Nanobody changes against a DUF1801 domain-containing protein from a Chloroflexota bacterium

Target sequence: MTLNQSIFDDWLSDQPPESHQLLRDIRATIIASGHNFTEGIKWGSPCYWLPEISRRTITWIQPHNDYIRLGFFNGTTMPDPQNLLEGTGKKLRHIKVHQLTNPTDSQTLTNYVQASTNLAIADPDSLSG

Starting nanobody sequence: QVQLVEYGGGSVQAGGYLRLSCVASGSISSVILYGWYRQAPGKERELVASIAKNGIIYYADSVKGRFTISRDNAKNTVYLQMNSLKPEDTAVYYCAAFTLGKQFITYWGQGTQVTVSS

The two are predicted to dock like this:
Amino acid sequence: MTLNQSIFDDWLSDQPPESHQLLRDIRATIIASGHNFTEGIKWGSPCYWLPEISRRTITWIQPHNDYIRLGFFNGTTMPDPQNLLEGTGKKLRHIKVHQLTNPTDSQTLTNYVQASTNLAIADPDSLSG
Amino acid sequence: QVQLVEYGGGSVQAGGYLRLSCVASGSISSVILYGWYRQAPGKERELVASIAKNGIIYYADSVKGRFTISRDNAKNTVYLQMNSLKPEDTAVYYCAAFTLGKQFITYWGQGTQVTVSS
Repeated sequence: MTLNQSIFDDWLSDQPPESHQLLRDIRATIIASGHNFTEGIKWGSPCYWLPEISRRTITWIQPHNDYIRLGFFNGTTMPDPQNLLEGTGKKLRHIKVHQLTNPTDSQTLTNYVQASTNLAIADPDSLSG
Repeated sequence: QVQLVEYGGGSVQAGGYLRLSCVASGSISSVILYGWYRQAPGKERELVASIAKNGIIYYADSVKGRFTISRDNAKNTVYLQMNSLKPEDTAVYYCAAFTLGKQFITYWGQGTQVTVSS
């Protein structure tokens, strides 16, 4: 009997096996930001927030058929120096991630997570409600 | 460019206190958030506390109620008052400044060692 299962591992078991490593790698970029996020499943996907700042989600991992979205709930106000942000929502934007095959790509995602999170700390109202 | 220099690290017994200082210079008007991070051997760097330009403050759960971040704008200095120190607080502490513009840049200090012995 196992009493200690991660929320992410349980959710991951329901995802296609070929996506598992990429999903883990994207999660690692979020952890590498150096922020002690709360992790939970919202809208069927892993979501990350800092409850001391706001109950609103900062970033999330949303699988799609051919890629995974790394989403930012303050995406319209955060900087986008590499033109990676896509989407049409009022505040939500995402990066489409097809693979993370080199360290530069991973560091880029971590930089975006850091920027979104630091903006959320400095301005919690930047986040979609 | 932003330069950050940390002061105030050292060794103390568990239950003790230390105050860290981070003196900022250079293009500091562009900074929207200052943070204290720490890194213990073999662990990833983690955010401990931050203070925004607008006064919003964040604390990691592990330090809430024991650590206090503050800022003296006249001296361009950010402080971390660390009370009720535990051996688990042993780490190199880094000051960071986050700027937001076309690029998002984090500037780091050199770090200062904090050692808490039991």

Residues were numbered sequentially along each chain shown. No binding was measured here: the structures were modelled, and each judgement of a change's effect was computed from how well a structure prediction model rated the interface.

The modelled site on the target combined a helical face, including A115, N118, I121 and A122, with loops carrying L50, E52, I53, P79 and P81. Much of it was nonpolar, with E52 adding a negative charge. In the starting nanobody, I32 and L33 of CDR1 met the helical face. In CDR2, A52 and N54 reached A122, I56 touched P124, and Y58 covered L50, E52 and I53. Framework K64 formed a salt bridge with E52, while framework D61 lay near that same acid with a like charge. In CDR3, F98 packed against A115 and N118, L100 against P79, and F104 against P79, P81, N111, Y112 and A115. This nanobody was the first current lead.

Mutant 1 carried two CDR3 changes, F98->W and L100->Y. It ranked lower than the current lead, which was kept. F98 had packed against target A115 and N118, and L100 against P79. Neither new side chain was placed reliably, so their contacts could not be compared. Both replacements were larger, which may have strained the fit, but the pair does not show which change mattered.

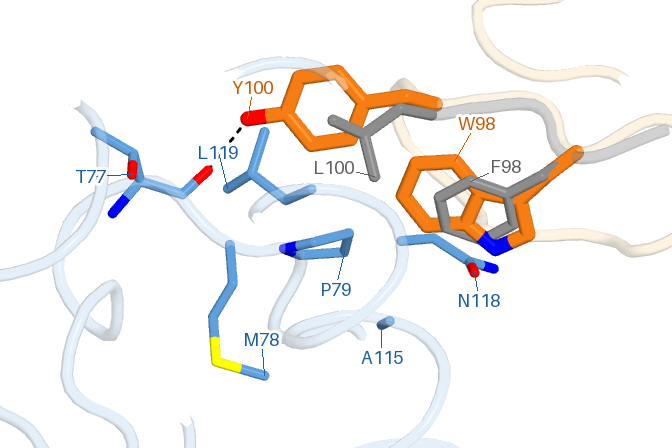
F98->W and L100->Y, with the old side chains in gray, the new ones in orange, and target residues T77, M78, P79, A115, N118 and L119 in blue. Here and below, any dashes link polar atoms that lie close in one sampled model; some don't hold up in repeat predictions, and the text doesn't count them.

Mutant 2 combined L33->Y in CDR1 with Y59->H in CDR2. It ranked far lower, and the lead was unchanged. L33 had packed against target N118 and I121, whereas Y59 had made no steady contact. The positions of both new side chains were uncertain. Losing the compact, nonpolar leucine was a plausible cause, though the two changes were not separated.

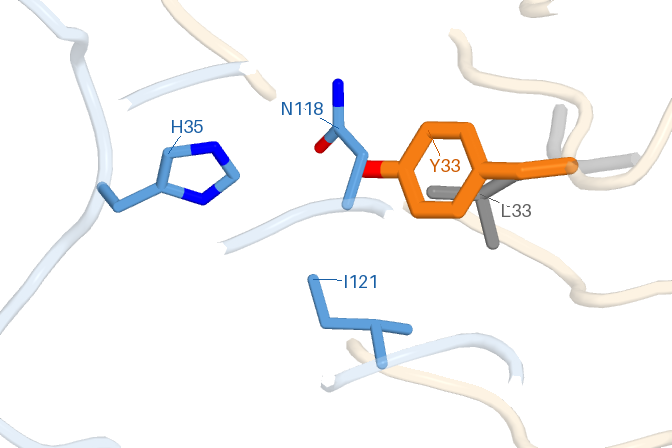
L33->Y beside target residues H35, N118 and I121.

Mutant 3 made one CDR3 change, F104->V, and ranked lower than the lead, which stayed in place. F104 had spanned target P79, P81, N111, Y112 and A115. Valine is smaller and has no aromatic ring, so it probably could not cover as much of that surface. Its own placement was too uncertain to confirm this.

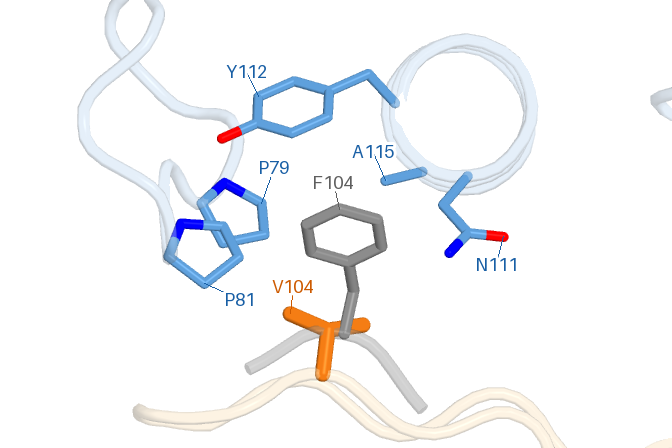
F104->V, laid onto the earlier design's pose, with target residues P79, P81, N111, Y112 and A115.

Mutant 4 paired Y58->K in CDR2 with G101->I in CDR3. It ranked far lower and was not carried forward. Y58 had packed against target L50, E52 and I53, while G101 had only grazed P79. Lysine could in principle attract E52, but it lacks tyrosine's ring, and that loss may have outweighed the charge. With both new side chains poorly resolved and two changes made together, the cause remained open.

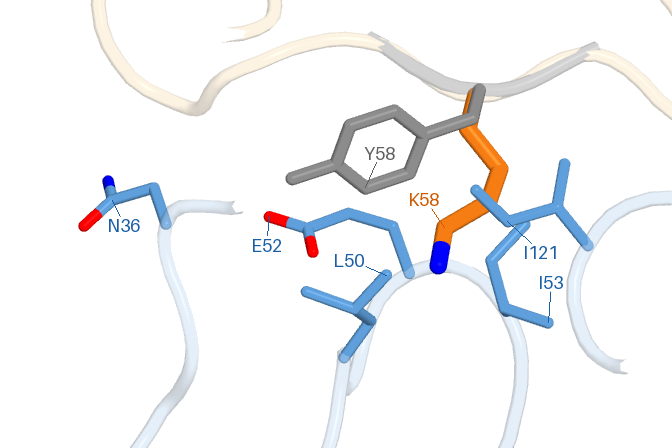
Y58->K, laid onto the earlier design's pose, with target residues N36, L50, E52, I53 and I121.

Mutant 5 tested F98->L alone in CDR3. It ranked far lower, leaving the lead as it was. The phenylalanine had packed against target A115 and N118; the leucine had no dependable position. Leucine is also nonpolar, so the drop suggests that the aromatic ring mattered here, beyond its greasy character.

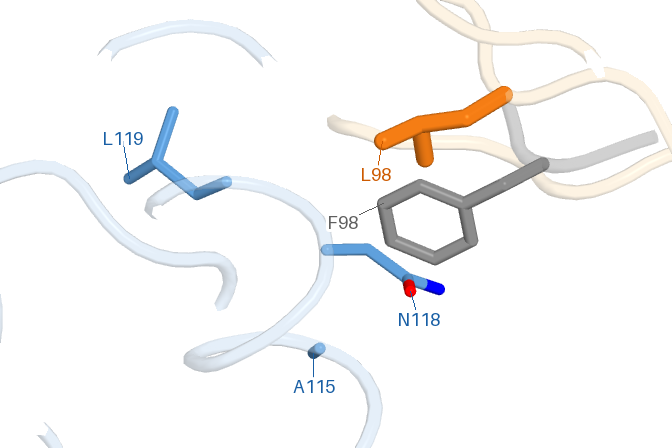
F98->L with target residues A115, N118 and L119.

Mutant 6 changed S50->P in CDR2. It ranked higher and became the current lead. S50 had made only marginal contact with target I121, whereas P50 packed against it. Replacing a small polar side chain with a nonpolar one plausibly suited that isoleucine. Nearby, I56 gained I53, and Y58 gained I121 and a hydrogen bond with H35, while A52 gave up A122.

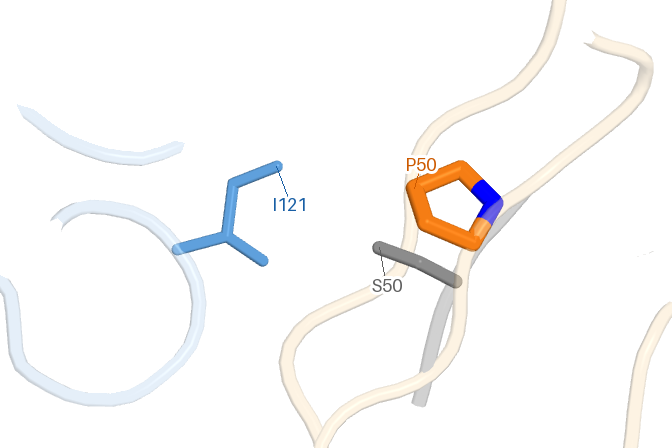
S50->P beside target residue I121.

Mutant 7 returned to F98->L, now in the background containing P50. It again ranked far lower, and the P50 design remained the lead. Both the phenylalanine and the leucine packed against target N118, so the listed contacts did not account for the size of the drop. The loss of the aromatic ring remained a reasonable inference.

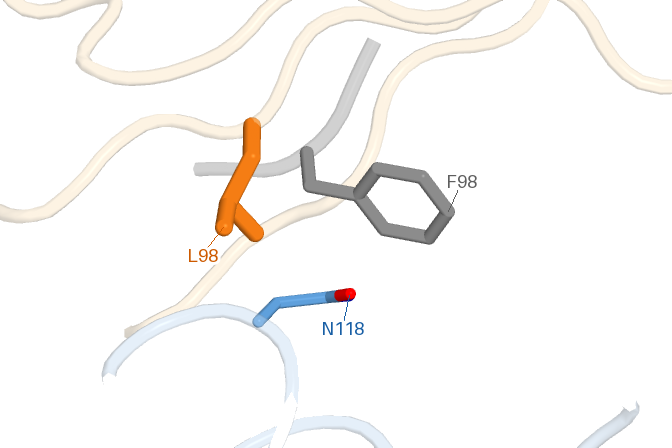
F98->L in the P50 background, with target residue N118.

Mutant 8 placed a longer, flexible side chain at the same CDR3 position, F98->M. It ranked lower, so F98 was retained. Methionine still packed against target N118, as phenylalanine had. Size and nonpolar character alone therefore seemed insufficient, again pointing to a possible role for the ring.

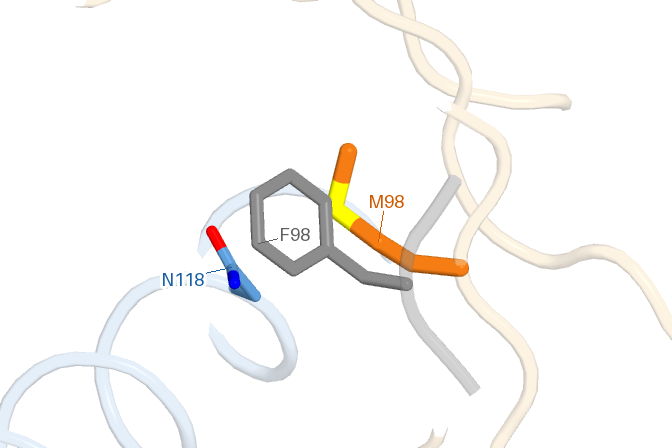
F98->M with target residue N118.

Mutant 9 changed K102->R in CDR3 and ranked level with the lead, which was not replaced. K102 had lightly touched target P79 and P81; R102 lightly touched P79 alone. The exchange kept the positive charge at a position with little contact, which probably explains why so little changed.

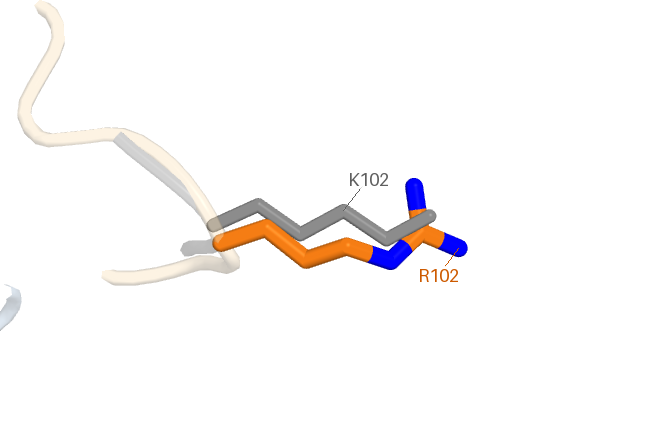
K102->R, with no target residue close enough to be drawn.

Mutant 10 enlarged a small CDR2 side chain through A52->L. It ranked far lower and was set aside. A52 had packed against target I121, but L52 could not be placed with confidence. Leucine is nonpolar too, so its extra bulk was the likelier problem.

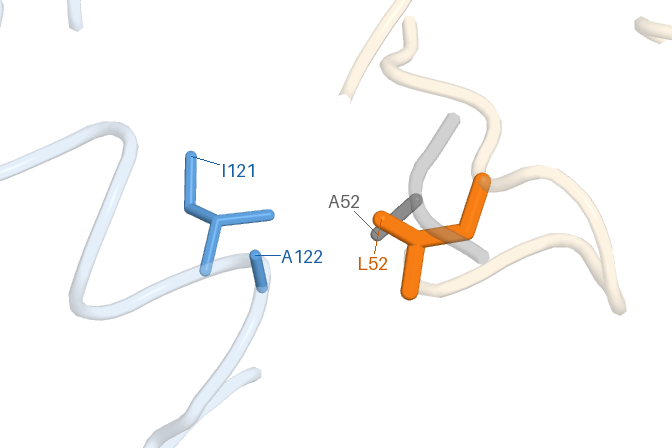
A52->L with target residues I121 and A122.

Mutant 11 changed I32->W in CDR1 and ranked far lower; the lead still carried I32. The isoleucine had packed against target A122. Tryptophan kept that contact and added N118, so more contact did not bring a better ranking. Its much greater size may have fitted this part of the site poorly.

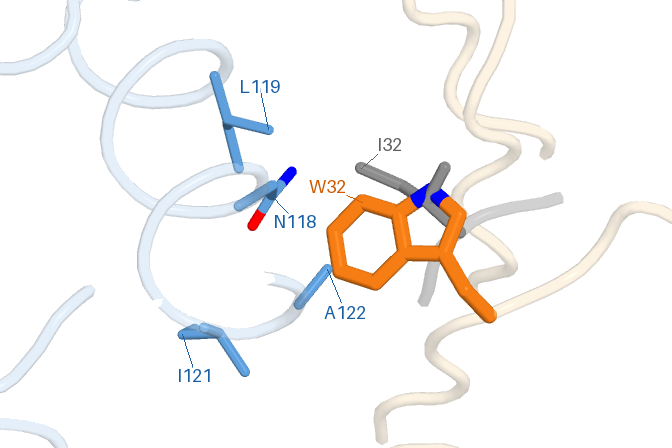
I32->W with target residues N118, L119, I121 and A122.

Mutant 12 introduced two CDR2 tyrosines, A52->Y and I56->Y. It ranked lower, and neither was kept. A52 had packed against target I121; Y52 added packing with N118 and A122 and a hydrogen bond with N118. I56 had touched I53, I121 and P124; Y56 lost P124 but packed against E52 and hydrogen-bonded with it. Meanwhile, L33 lost I121, and Y58 lost L50 and E52. The added bulk may have disturbed these neighbors, although the pair hides each change's share.

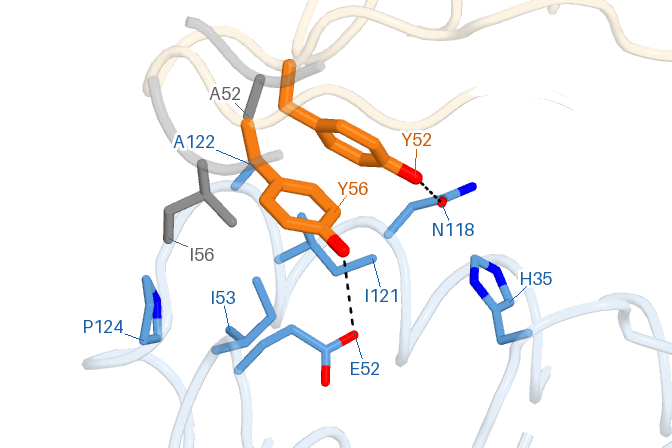
A52->Y and I56->Y with target residues H35, E52, I53, N118, I121, A122 and P124.

Mutant 13 changed I57->T in CDR2, ranked higher, and became the current lead. I57 had made no steady target contact, and T57 made only a faint one with I53. Elsewhere, Y58 gained I53 and F98 gained A115, while N54 lost its hydrogen bond to the backbone of A122 and I56 lost I53. These mixed shifts did not clearly explain the rise.

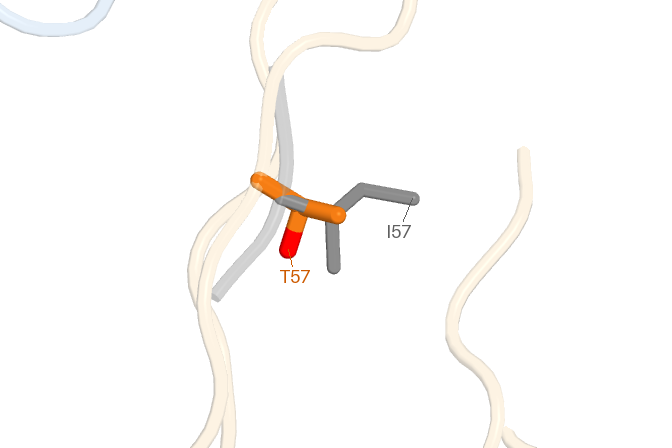
I57->T, with no target residue close enough to be drawn.

Mutant 14 tested L33->Q alone in CDR1. It ranked far lower, and L33 stayed in the lead. Glutamine kept leucine's packing against target N118 and I121 and added a hydrogen bond to the backbone of N118. That bond did not rescue the ranking, perhaps because a polar side chain suited this largely nonpolar spot poorly.

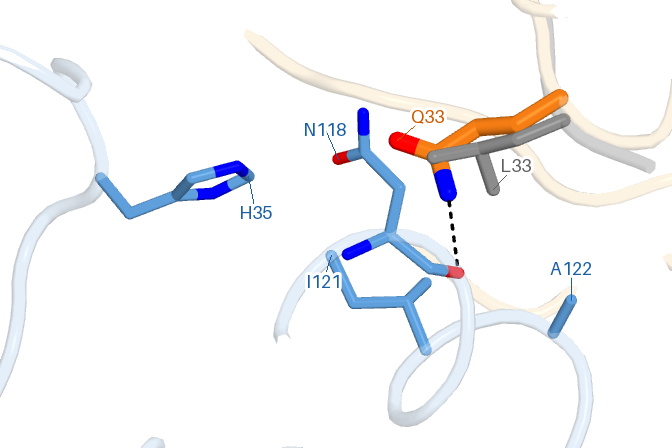
L33->Q with target residues H35, N118, I121 and A122.

Mutant 15 joined L33->Y in CDR1 to I56->T in CDR2. It ranked far lower and was dropped. L33 had packed against target N118 and I121; Y33 kept N118, with an added hydrogen bond, but lost I121. I56 had packed against P124, while T56 made only slight contact with I53. Reduced nonpolar contact at both positions may have contributed, but their effects could not be separated.

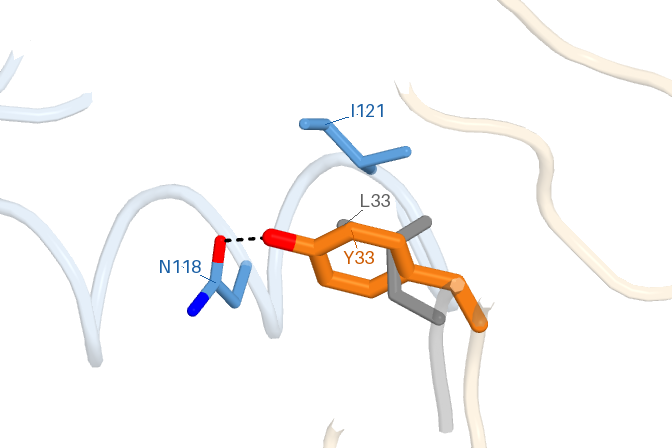
L33->Y with target residues N118 and I121.

Mutant 16 changed T106->W in CDR3. It ranked higher and became the current lead. T106 had made no steady contact with the target, whereas W106 packed against N118. The large aromatic side chain probably helped by adding contact where there had been none.

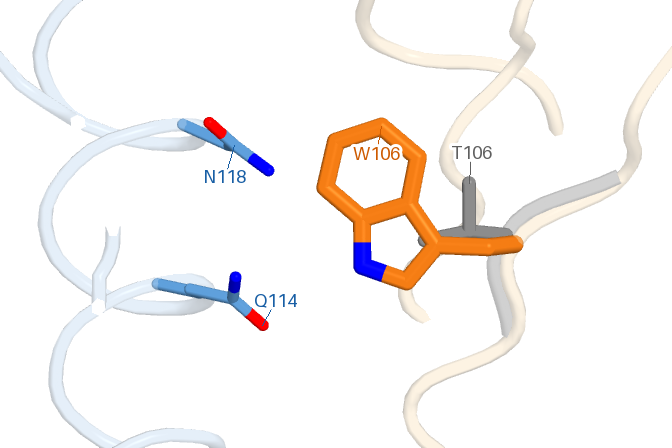
T106->W with target residues Q114 and N118.

Mutant 17 combined I56->R in CDR2 with T99->S in CDR3. It ranked higher, and both changes entered the current lead. R56 kept isoleucine's packing against target I53 and P124 and added hydrogen bonds to the backbone of I121 and A122. Residue 99 made no steady contact before or after. The new polar contacts made R56 the more plausible contributor, but S99 was not tested separately. W106 also gained packing with Q114.

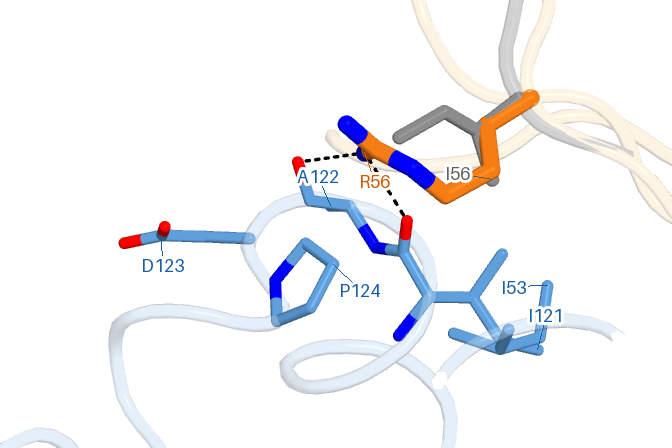
I56->R with target residues I53, I121, A122, D123 and P124.

Mutant 18 trimmed a CDR3 side chain through F98->A and ranked far lower, so F98 was kept. The phenylalanine had packed against target A115 and N118; alanine retained only faint contact with N118. The loss of size and of the ring probably left this surface poorly covered. I32 also lost L119, and F104 lost P81 and N111.

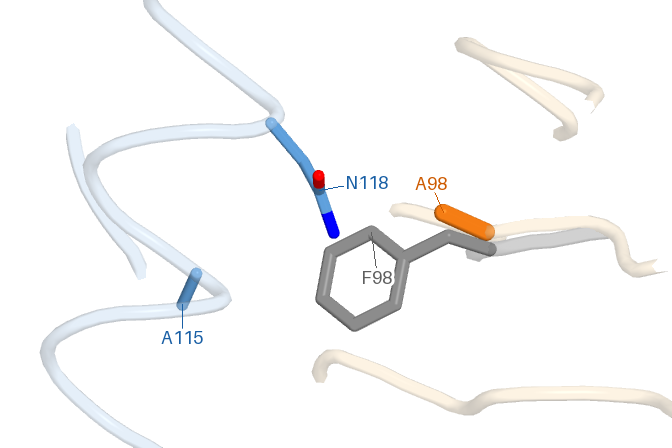
F98->A with target residues A115 and N118.

The last current lead, and the best design overall, was therefore mutant 17. It carried S50->P, I56->R, I57->T, T99->S and T106->W, and ranked far higher than the starting nanobody.

Best nanobody sequence: QVQLVEYGGGSVQAGGYLRLSCVASGSISSVILYGWYRQAPGKERELVAPIAKNGRTYYADSVKGRFTISRDNAKNTVYLQMNSLKPEDTAVYYCAAFSLGKQFIWYWGQGTQVTVSS

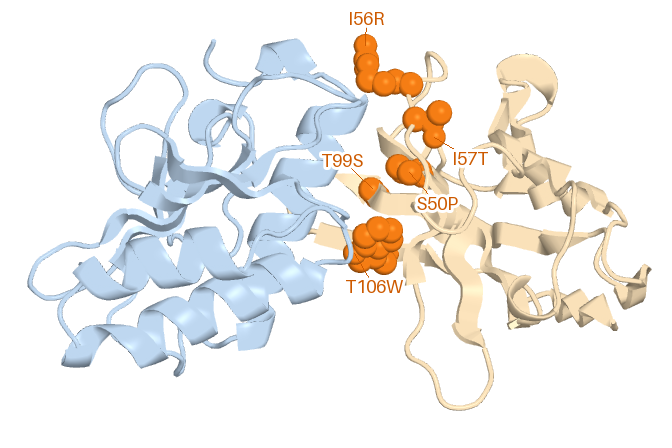
The whole final complex, with the target in pale blue, the nanobody in pale orange, and side chains that differ from the start shown as orange spheres.

The predictions favored a nanobody that covers the target's nonpolar surfaces with well-sized side chains and adds polar contacts at the edges. Position 98 carried much of the interface: phenylalanine outranked leucine, methionine and alanine against A115 and N118, while tryptophan was tried only alongside another change. F104 was favored over valine across P79, P81, N111, Y112 and A115. At position 33, leucine outranked glutamine despite the latter's extra hydrogen bond; tyrosine also fared poorly, but only in pairs.

Small or moderate nonpolar side chains suited the CDR positions facing I121 and A122. Proline was favored at 50, alanine over leucine at 52, and isoleucine over tryptophan at 32. Position 106 had room for tryptophan beside Q114 and N118. Arginine at 56 looked promising because it joined packing with hydrogen bonds to the target backbone, though it arrived with S99. Threonine at 57 was favored without a clear contact-based reason.

Y58 is worth keeping for its contacts with L50, E52 and I53, although its replacement was tested only in a pair. K64 offered a sensible charge match to E52 but was never varied. The main things to avoid are losing the ring at 98, placing polarity at 33, and adding bulk at 32 or 52. Extra contacts alone did not ensure a higher predicted ranking.